The binder covered a largely helical face of the ribonuclease VapC from Planctomycetota, where hydrophobic side chains lie among arginines and a few short stretches of loop. It was a nanobody, and it reached this surface with all three CDRs. Every structure and outcome here was computed, not measured in an assay.

Target sequence: MNPCFGDTSYFLAMLIPSDVNHAAAMRWARVNRRPIISTEYVVVEVGNFLSPPRTRRLLVRFMDTLRSSHRFSLIPASSDLLERGIRLYEDRSDKSWSLTDCISFVVMRERDISEALTGDRHFEQAGFRALLKQAP

Starting nanobody: QVQLVESGGGLVQAGGSLRLSCVVSGSDFFFSLVGWYRQAPGKQRELVAAIYLEDDKKYVDSVKGRFTISKDNAKKTVYLQMNSLKPEDTADYFCNLEDLLVDPEEVWGQGTQVTVSS

The predicted pose of the binder on its target:
């Protein structure tokens, strides 16, 4: 099975029931059997969102779950990847893509991944399919 | 190797209460979607209640206000507190688990019978 990319919005939707994408994320989670690739930069974004005391413990539990799964692969942060993401960020001054999104797009192109578990239109603008915006 | 063991069923008079338990082993319980389903003789299995995390709960309309689903992550147990029981609640009650973050495999328990007499 071809892998898909796991974006911040997917993980937050799974972890936060009040998230606008929660129902879509749950529908995909129940049927998706594809390997999921993500990055440590996405994990940083998830961790930052979960930093309030009420949700803070969710990050450690989330990381423990990902580490035990054969299905998930996390690409390590590196200076090379960061610099390539910054280059894309600068090259597309016409867009409002976050740096994390730019890094995600670099990874997706490098690995021939065309589909992401995300509700973010920025992925569509970059030429990828945003799976949470469509039915499984 | 995921296993679900239901307990707490039995015979009870209308208006009474029962508490069902579903003990889970072999799964990452915290991110699992757990549901209670029931099947009366000659009827299709229907969802009664479901819980994800600690506070994302759903109920079928016929049990709202009477049944409460809850979970204890330390004991890997999901409870269904059934109050104000009616004869139409008579059914075989099944626990169902889907492990959403790891690998979404659906697992069923063997069921526990609830009989509500008038």
């Amino acid at each position: 099975m071809n892998p898909c990319f796991g974006d911040t919005s997917y993980f937050l939707a799974m972890l936060i029931p009040s998230d606008v994408n929660h129902a879509a994320a749950m529908r995909w989670a129940r049927v998706n059997r594809r390997p999921i690739i993500s990055t440590e930069y996405v994990v940083v974004e998830v961790g930052n969102f979960l930093s309030p005391p009420r949700t803070r413990r969710l990050l450690v539990r989330f990381m423990d779950t990902l580490r035990s799964s054969h299905r998930f692969s996390l690409i390590p942060a590196s200076s090379d990847l960061l610099e390539r993401g910054i280059r894309l960020y600068e090259d597309r001054s016409d867009k409002s893509w976050s740096l994390t999104d730019c890094i995600s797009f670099v990874v997706m192109r490098e690995r021939d991944i065309s589909e992401a578990l995300t509700g973010d239109r920025h992925f569509e603008q970059a030429g990828f399919r945003a799976l949470l915006k469509q039915a499984p | 190797q995921v296993q679900l063991v239901e307990s707490g069923g039995g015979l009870v008079q209308a208006g009474g209460s029962l508490r069902l338990s579903c003990v889970v082993s072999g799964s990452d319980f915290f991110f699992s979607l757990v549901g209670w389903y029931r099947q009366a003789p000659g009827k299709q299995r229907e969802l009664v209640a479901a819980i994800y995390l600690e506070d994302d709960k759903k109920y079928v309309d016929s049990v709202k206000g009477r049944f409460t689903i809850s979970k204890d992550n330390a004991k890997k147990t999901v409870y269904l507190q059934m109050n104000s029981l009616k004869p139409e609640d008579t059914a075989d009650y099944f626990c169902n688990l889907e492990d959403l973050l790891v690998d979404p495999e659906e697992v069923w328990g063997q069921g526990t019978q609830v009989t509500v007499s008038s």

Residues are numbered sequentially along each chain, not by an antibody scheme. In the starting model, CDR1 lay against the target helix carrying L58, R61, F62 and T65. CDR2 covered the target's M14, L15, P17, H22 and M26, while CDR3 stretched from M14 to R30 and R33 on one side and T65 and S69 on the other. Each variant was built on the current lead and compared with it.

## Variant 1: tryptophan at 101

The binder with L to W at position 101 was predicted to bind more strongly than the starting design. The leucine, in CDR3, had touched the target's M14 and T65. Tryptophan kept both and also reached F11, L15 and F62. The broad indole ring probably covered hydrophobic surface that leucine was too small to reach. This variant became the current lead.

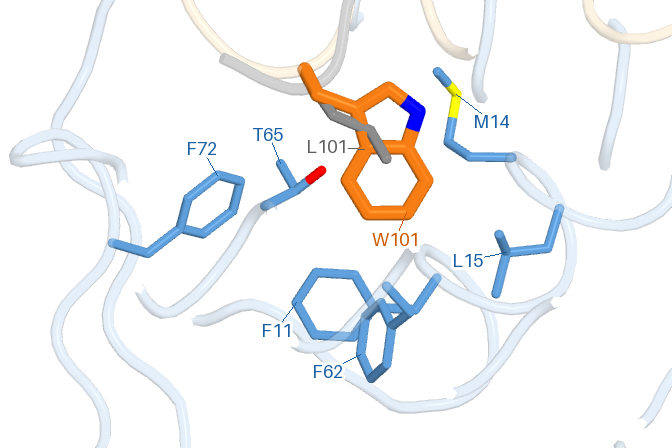
L to W at position 101, with the old side chain in gray, the new one in orange and the target's F11, M14, L15, F62, T65 and F72 in blue. Here and below, any dashes link polar atoms that lie close in one sampled model; the description keeps to bonds found in a majority of the models.

## Variant 2: threonine at 31

For T in place of F at position 31, the computed verdict was a large loss. In CDR1, F31 had rested against the target's L15, R61, F62 and T65, whereas threonine met only L58 and R61, and the whole pose shifted.

The binder's D28 traded its hydrogen bond to T65 for a salt bridge with R61, its F30 moved from L58 and R61 to R57, and its Y52 gained a hydrogen bond to the backbone of L15. These new contacts apparently could not replace an aromatic ring seated on the hydrophobic patch. The lead kept F31.

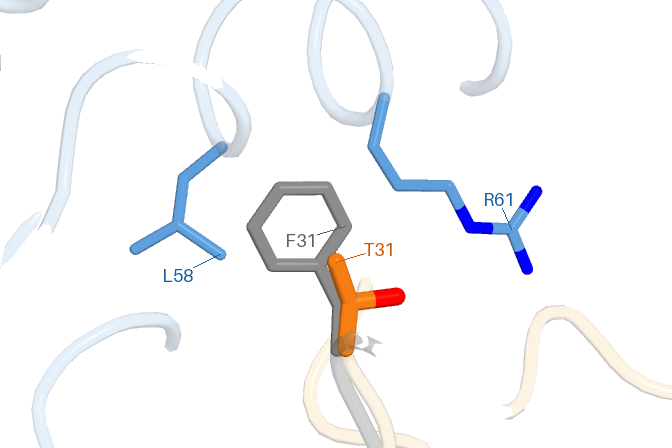
F to T at position 31 near the target's L58 and R61, with the old binder laid onto the new pose.

## Variant 3: tyrosine at 28

Changing D to Y at position 28 pushed predicted binding downward. This CDR1 aspartate had made a hydrogen bond to the target's T65. Tyrosine lay against D64 and T65 but lacked that bond, which suggests that a short polar side chain served this spot better than a ring. The edit was dropped.

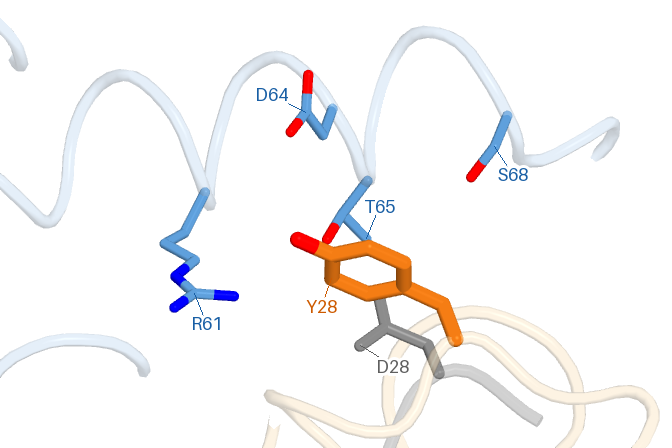
D to Y at position 28, with the target's R61, D64, T65 and S68.

## Variant 4: phenylalanine at 100

Applied to the current lead, L to F at position 100 was predicted to be detrimental to binding. The CDR3 leucine sat among the target's M14, M26, A29 and R30. Phenylalanine touched the same residues and even added a hydrogen bond from its backbone to R71, so the contacts alone did not explain the loss. A flat, rigid ring may have fitted the space less well than a branched aliphatic chain. Leucine stayed.

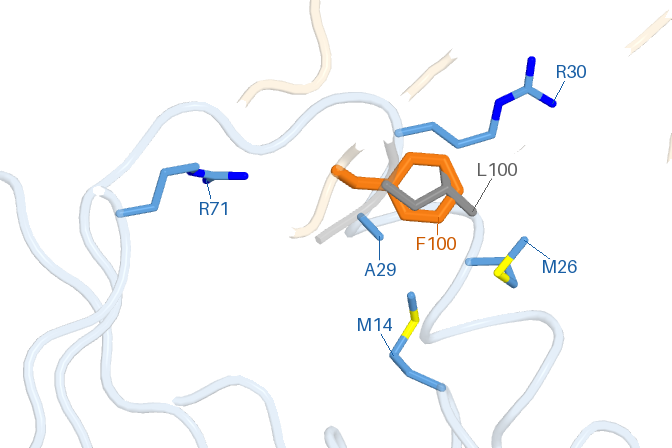
L to F at position 100, with the target's M14, M26, A29, R30 and R71.

## Variant 5: glutamate at 104

The short version for P to E at position 104 was that binding would likely be worse. The proline, late in CDR3, had leaned on the target's R30 and R33. An acid might seem a natural partner for those arginines, but the glutamate made no lasting contact with the target. The binder's W101 did gain a backbone hydrogen bond to S69, though this seemingly fell short of replacing proline's packing and perhaps its stiffening of the loop. The edit was not kept.

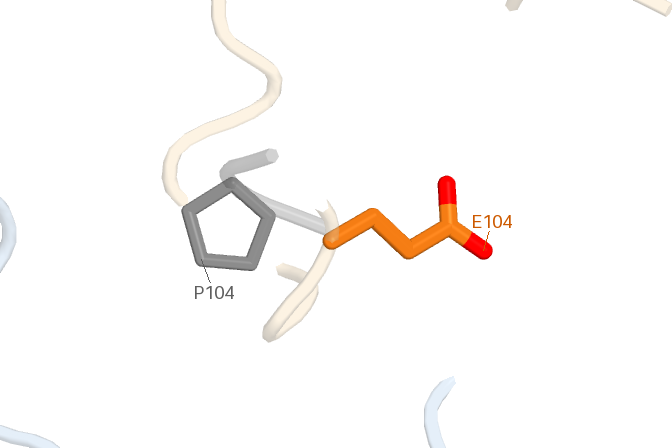
P to E at position 104, with the old binder laid onto the new pose and no target residue close enough to draw.

## Variant 6: alanine at 33

The binder with L to A at position 33 was a far weaker predicted hit than the current lead. L33, in CDR1, had pressed against the target's R30. With alanine, the binder could not be placed reliably, so there were no new contacts to interpret. The leucine may have supported both the arginine and the neighbouring binder loops, a job too large for a methyl group. It was retained.

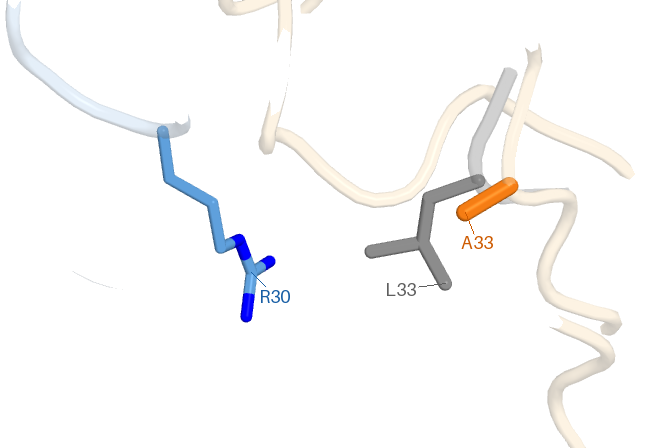
L to A at position 33 beside the target's R30, with the variant laid onto the earlier design's pose.

## Variant 7: tyrosine at 33

For L to Y at position 33, the computed verdict was a loss. Tyrosine kept leucine's contact with the target's R30 and extended to M26, but a salt bridge between the binder's E54 and the target's R57 disappeared. The penalty was milder than with alanine. My reading is that this position needed some bulk, but that a larger ring disturbed the fit elsewhere. The lead was unchanged.

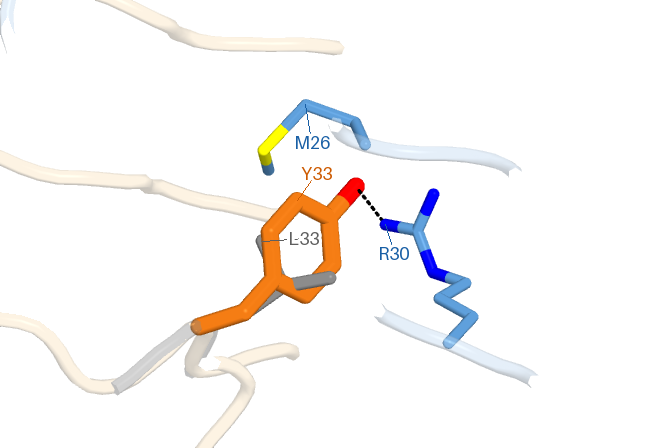
L to Y at position 33, with the target's M26 and R30.

## Variant 8: serine at 52

Changing Y to S at position 52 sent predicted binding sharply downward. In CDR2, Y52 had lain against the target's M14, H22 and M26 while hydrogen bonding to the backbone of M14. The serine variant had no dependable pose. Serine also has a hydroxyl, but it was presumably too short to reach the same partner, and it offered no ring for packing. Tyrosine remained.

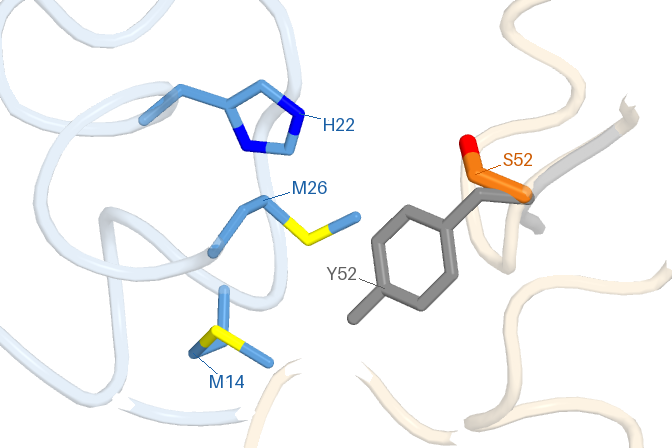
Y to S at position 52 near the target's M14, H22 and M26, with the variant laid onto the earlier design's pose.

## Variant 9: serine at 31

Applied to the current lead, F to S at position 31 was predicted to be severely detrimental. The ring that had met the target's L15, R61, F62 and T65 was gone, and the binding arrangement became uncertain. Together with the threonine result, this suggested that F31 anchored CDR1 in a way that small polar side chains could not. The edit was discarded.

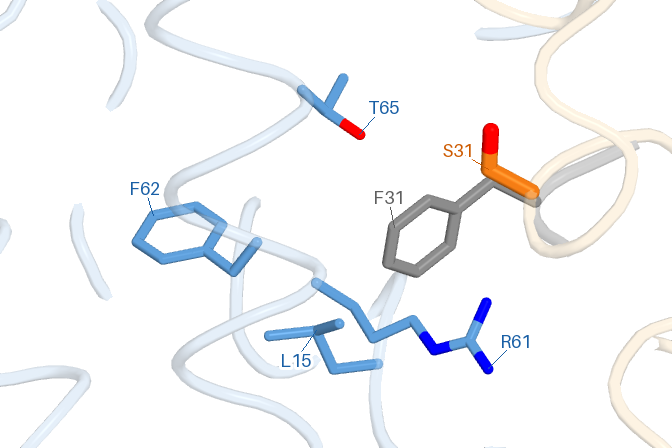
F to S at position 31 near the target's L15, R61, F62 and T65, with the variant laid onto the earlier design's pose.

## Variant 10: phenylalanine at 52

The short version for Y to F at position 52 was that binding would likely be much worse. Phenylalanine preserved the packing against the target's M14, H22 and M26, but the hydrogen bond to the M14 backbone was lost. Because the two side chains differ only by a hydroxyl, that bond was the likely cause. With the serine result, it implied that the site needed a hydroxyl held out at the end of a ring. The lead kept Y52.

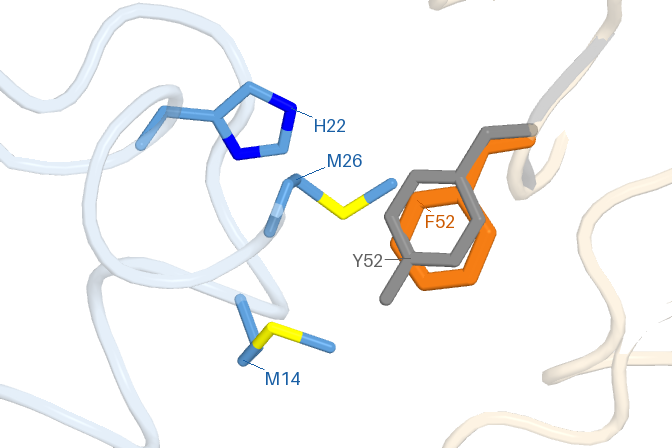
Y to F at position 52, with the target's M14, H22 and M26.

## Variant 11: tryptophan at 30

The binder with F to W at position 30 was predicted to be a weaker hit than the current lead. F30, in CDR1, had touched the target's L58 and R61, and tryptophan held only R61. In CDR2, the binder's L53 also lost contact with L15, and its E54 lost the salt bridge to R57. The larger ring probably sat poorly against the helix and unsettled the adjacent loop. Phenylalanine stayed.

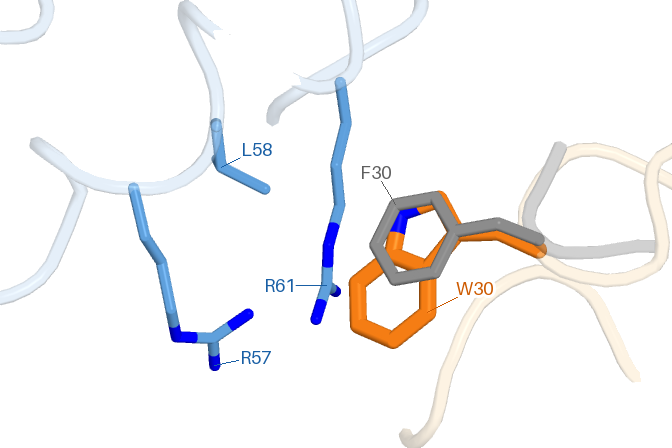
F to W at position 30, with the target's R57, L58 and R61.

## Variant 12: tyrosine at 100

For L to Y at position 100, the computed verdict was a heavy loss. Tyrosine kept leucine's partners on the target, M14, M26, A29 and R30, and added a hydrogen bond to R30. However, the binder's L33 came away from R30, and its D56 lost a hydrogen bond to H22. Both aromatics tried here did worse than leucine, and the longer, more polar one did worst, consistent with a snug hydrophobic site. The edit was set aside.

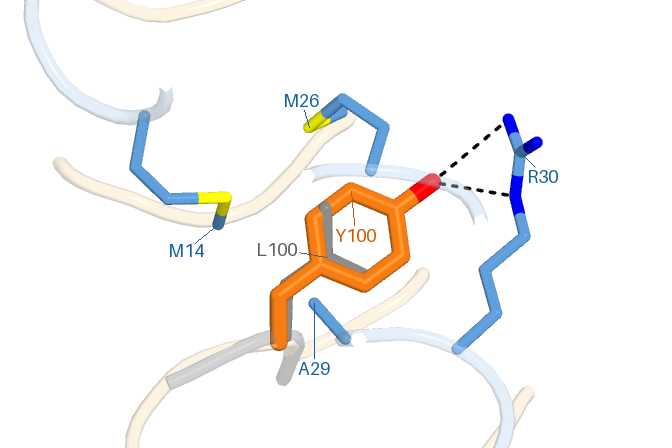
L to Y at position 100, with the target's M14, M26, A29 and R30.

## Variant 13: glutamine at 98

Changing E to Q at position 98 pushed predicted binding upward. This CDR3 glutamate had formed a salt bridge with the target's R30. Glutamine gave up the charge and instead made hydrogen bonds to both the side chain and the backbone of R30. An amide can donate as well as accept, which a charged carboxylate cannot, and it costs less to remove from water. Either could explain the gain. This variant, carrying Q98 and W101, became the current lead.

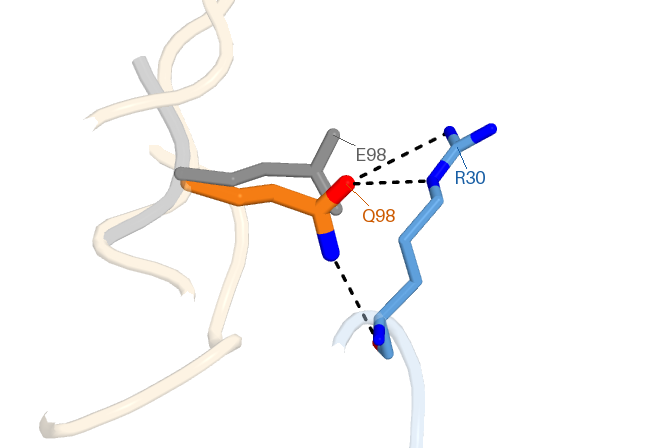
E to Q at position 98, with the target's R30.

## Variant 14: asparagine at 28

Applied to this new lead, D to N at position 28 was predicted to be beneficial. The aspartate had hydrogen bonded to the target's T65 in earlier models, but by now it only grazed that residue. Asparagine restored the bond. Taken with the tyrosine result, this suggested that the position favored a compact hydrogen bonding group and did not need a charge. N28 joined Q98 and W101 in the current lead.

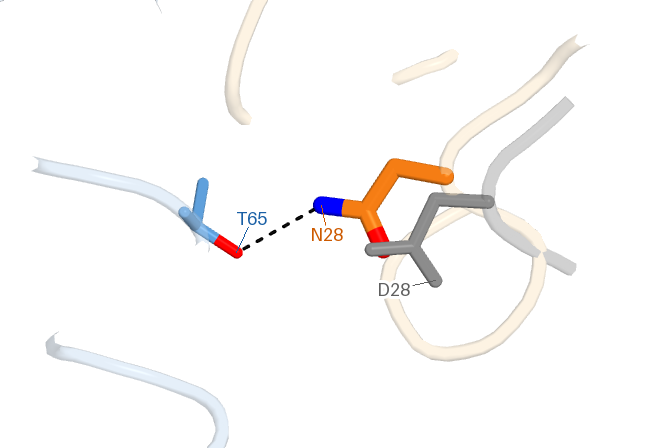
D to N at position 28, with the target's T65.

## Variant 15: leucine at 101

The short version for W to L at position 101, a return to the starting residue, was that binding would likely be much worse. Tryptophan had covered the target's F11, M14, L15, F62 and T65, and its backbone made a hydrogen bond to R71. Leucine touched only T65 and F72, and the binder's neighbouring V102 lost contact with S69. The indole thus still seemed central with both amides in place, and W101 was retained.

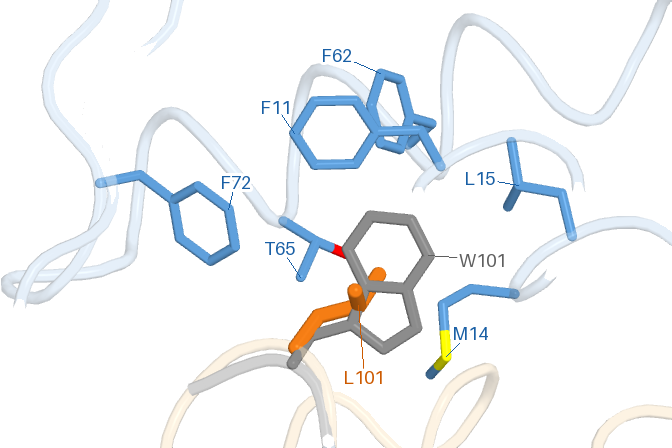
W to L at position 101, with the target's F11, M14, L15, F62, T65 and F72.

## The resulting design

The best design overall was variant 14, which combined L to W at position 101, E to Q at position 98 and D to N at position 28. It was predicted to bind far better than the starting nanobody, and its interface was modelled with confidence.

Final nanobody: QVQLVESGGGLVQAGGSLRLSCVVSGSNFFFSLVGWYRQAPGKQRELVAAIYLEDDKKYVDSVKGRFTISKDNAKKTVYLQMNSLKPEDTADYFCNLQDLWVDPEEVWGQGTQVTVSS

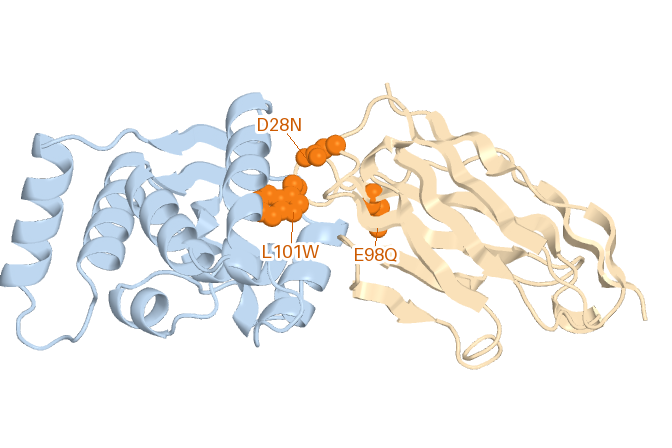
The whole final complex, with the target in pale blue, the binder in pale orange and the side chains that differ from the start as orange spheres.

## What this target wants

The predictions favored large aromatic side chains on the target's hydrophobic patch around L15 and F62, supplied by the binder's F31 and by W101, which also reached F11 and M14. At binder position 52 they favored tyrosine, with its ring against M14, H22 and M26 and its hydroxyl bonded to the M14 backbone.

Around the target's R30, the preference was for leucines at binder positions 33 and 100, glutamine at 98 and proline at 104. Along the helix from L58 to T65, it was for phenylalanine at binder position 30 and asparagine at 28. The binder's L53, D56 and V102 also touched the target but were never varied.

The models argued against shrinking binder positions 31, 33, 52 or 101, removing the hydroxyl at 52, and putting bulkier rings at 28, 30, 33 or 100. They also gave no reason to add acids simply because the surface is rich in arginine. Glutamate at 104 found no steady partner, and at both 28 and 98 the neutral amide was predicted to bind better than the acid it replaced.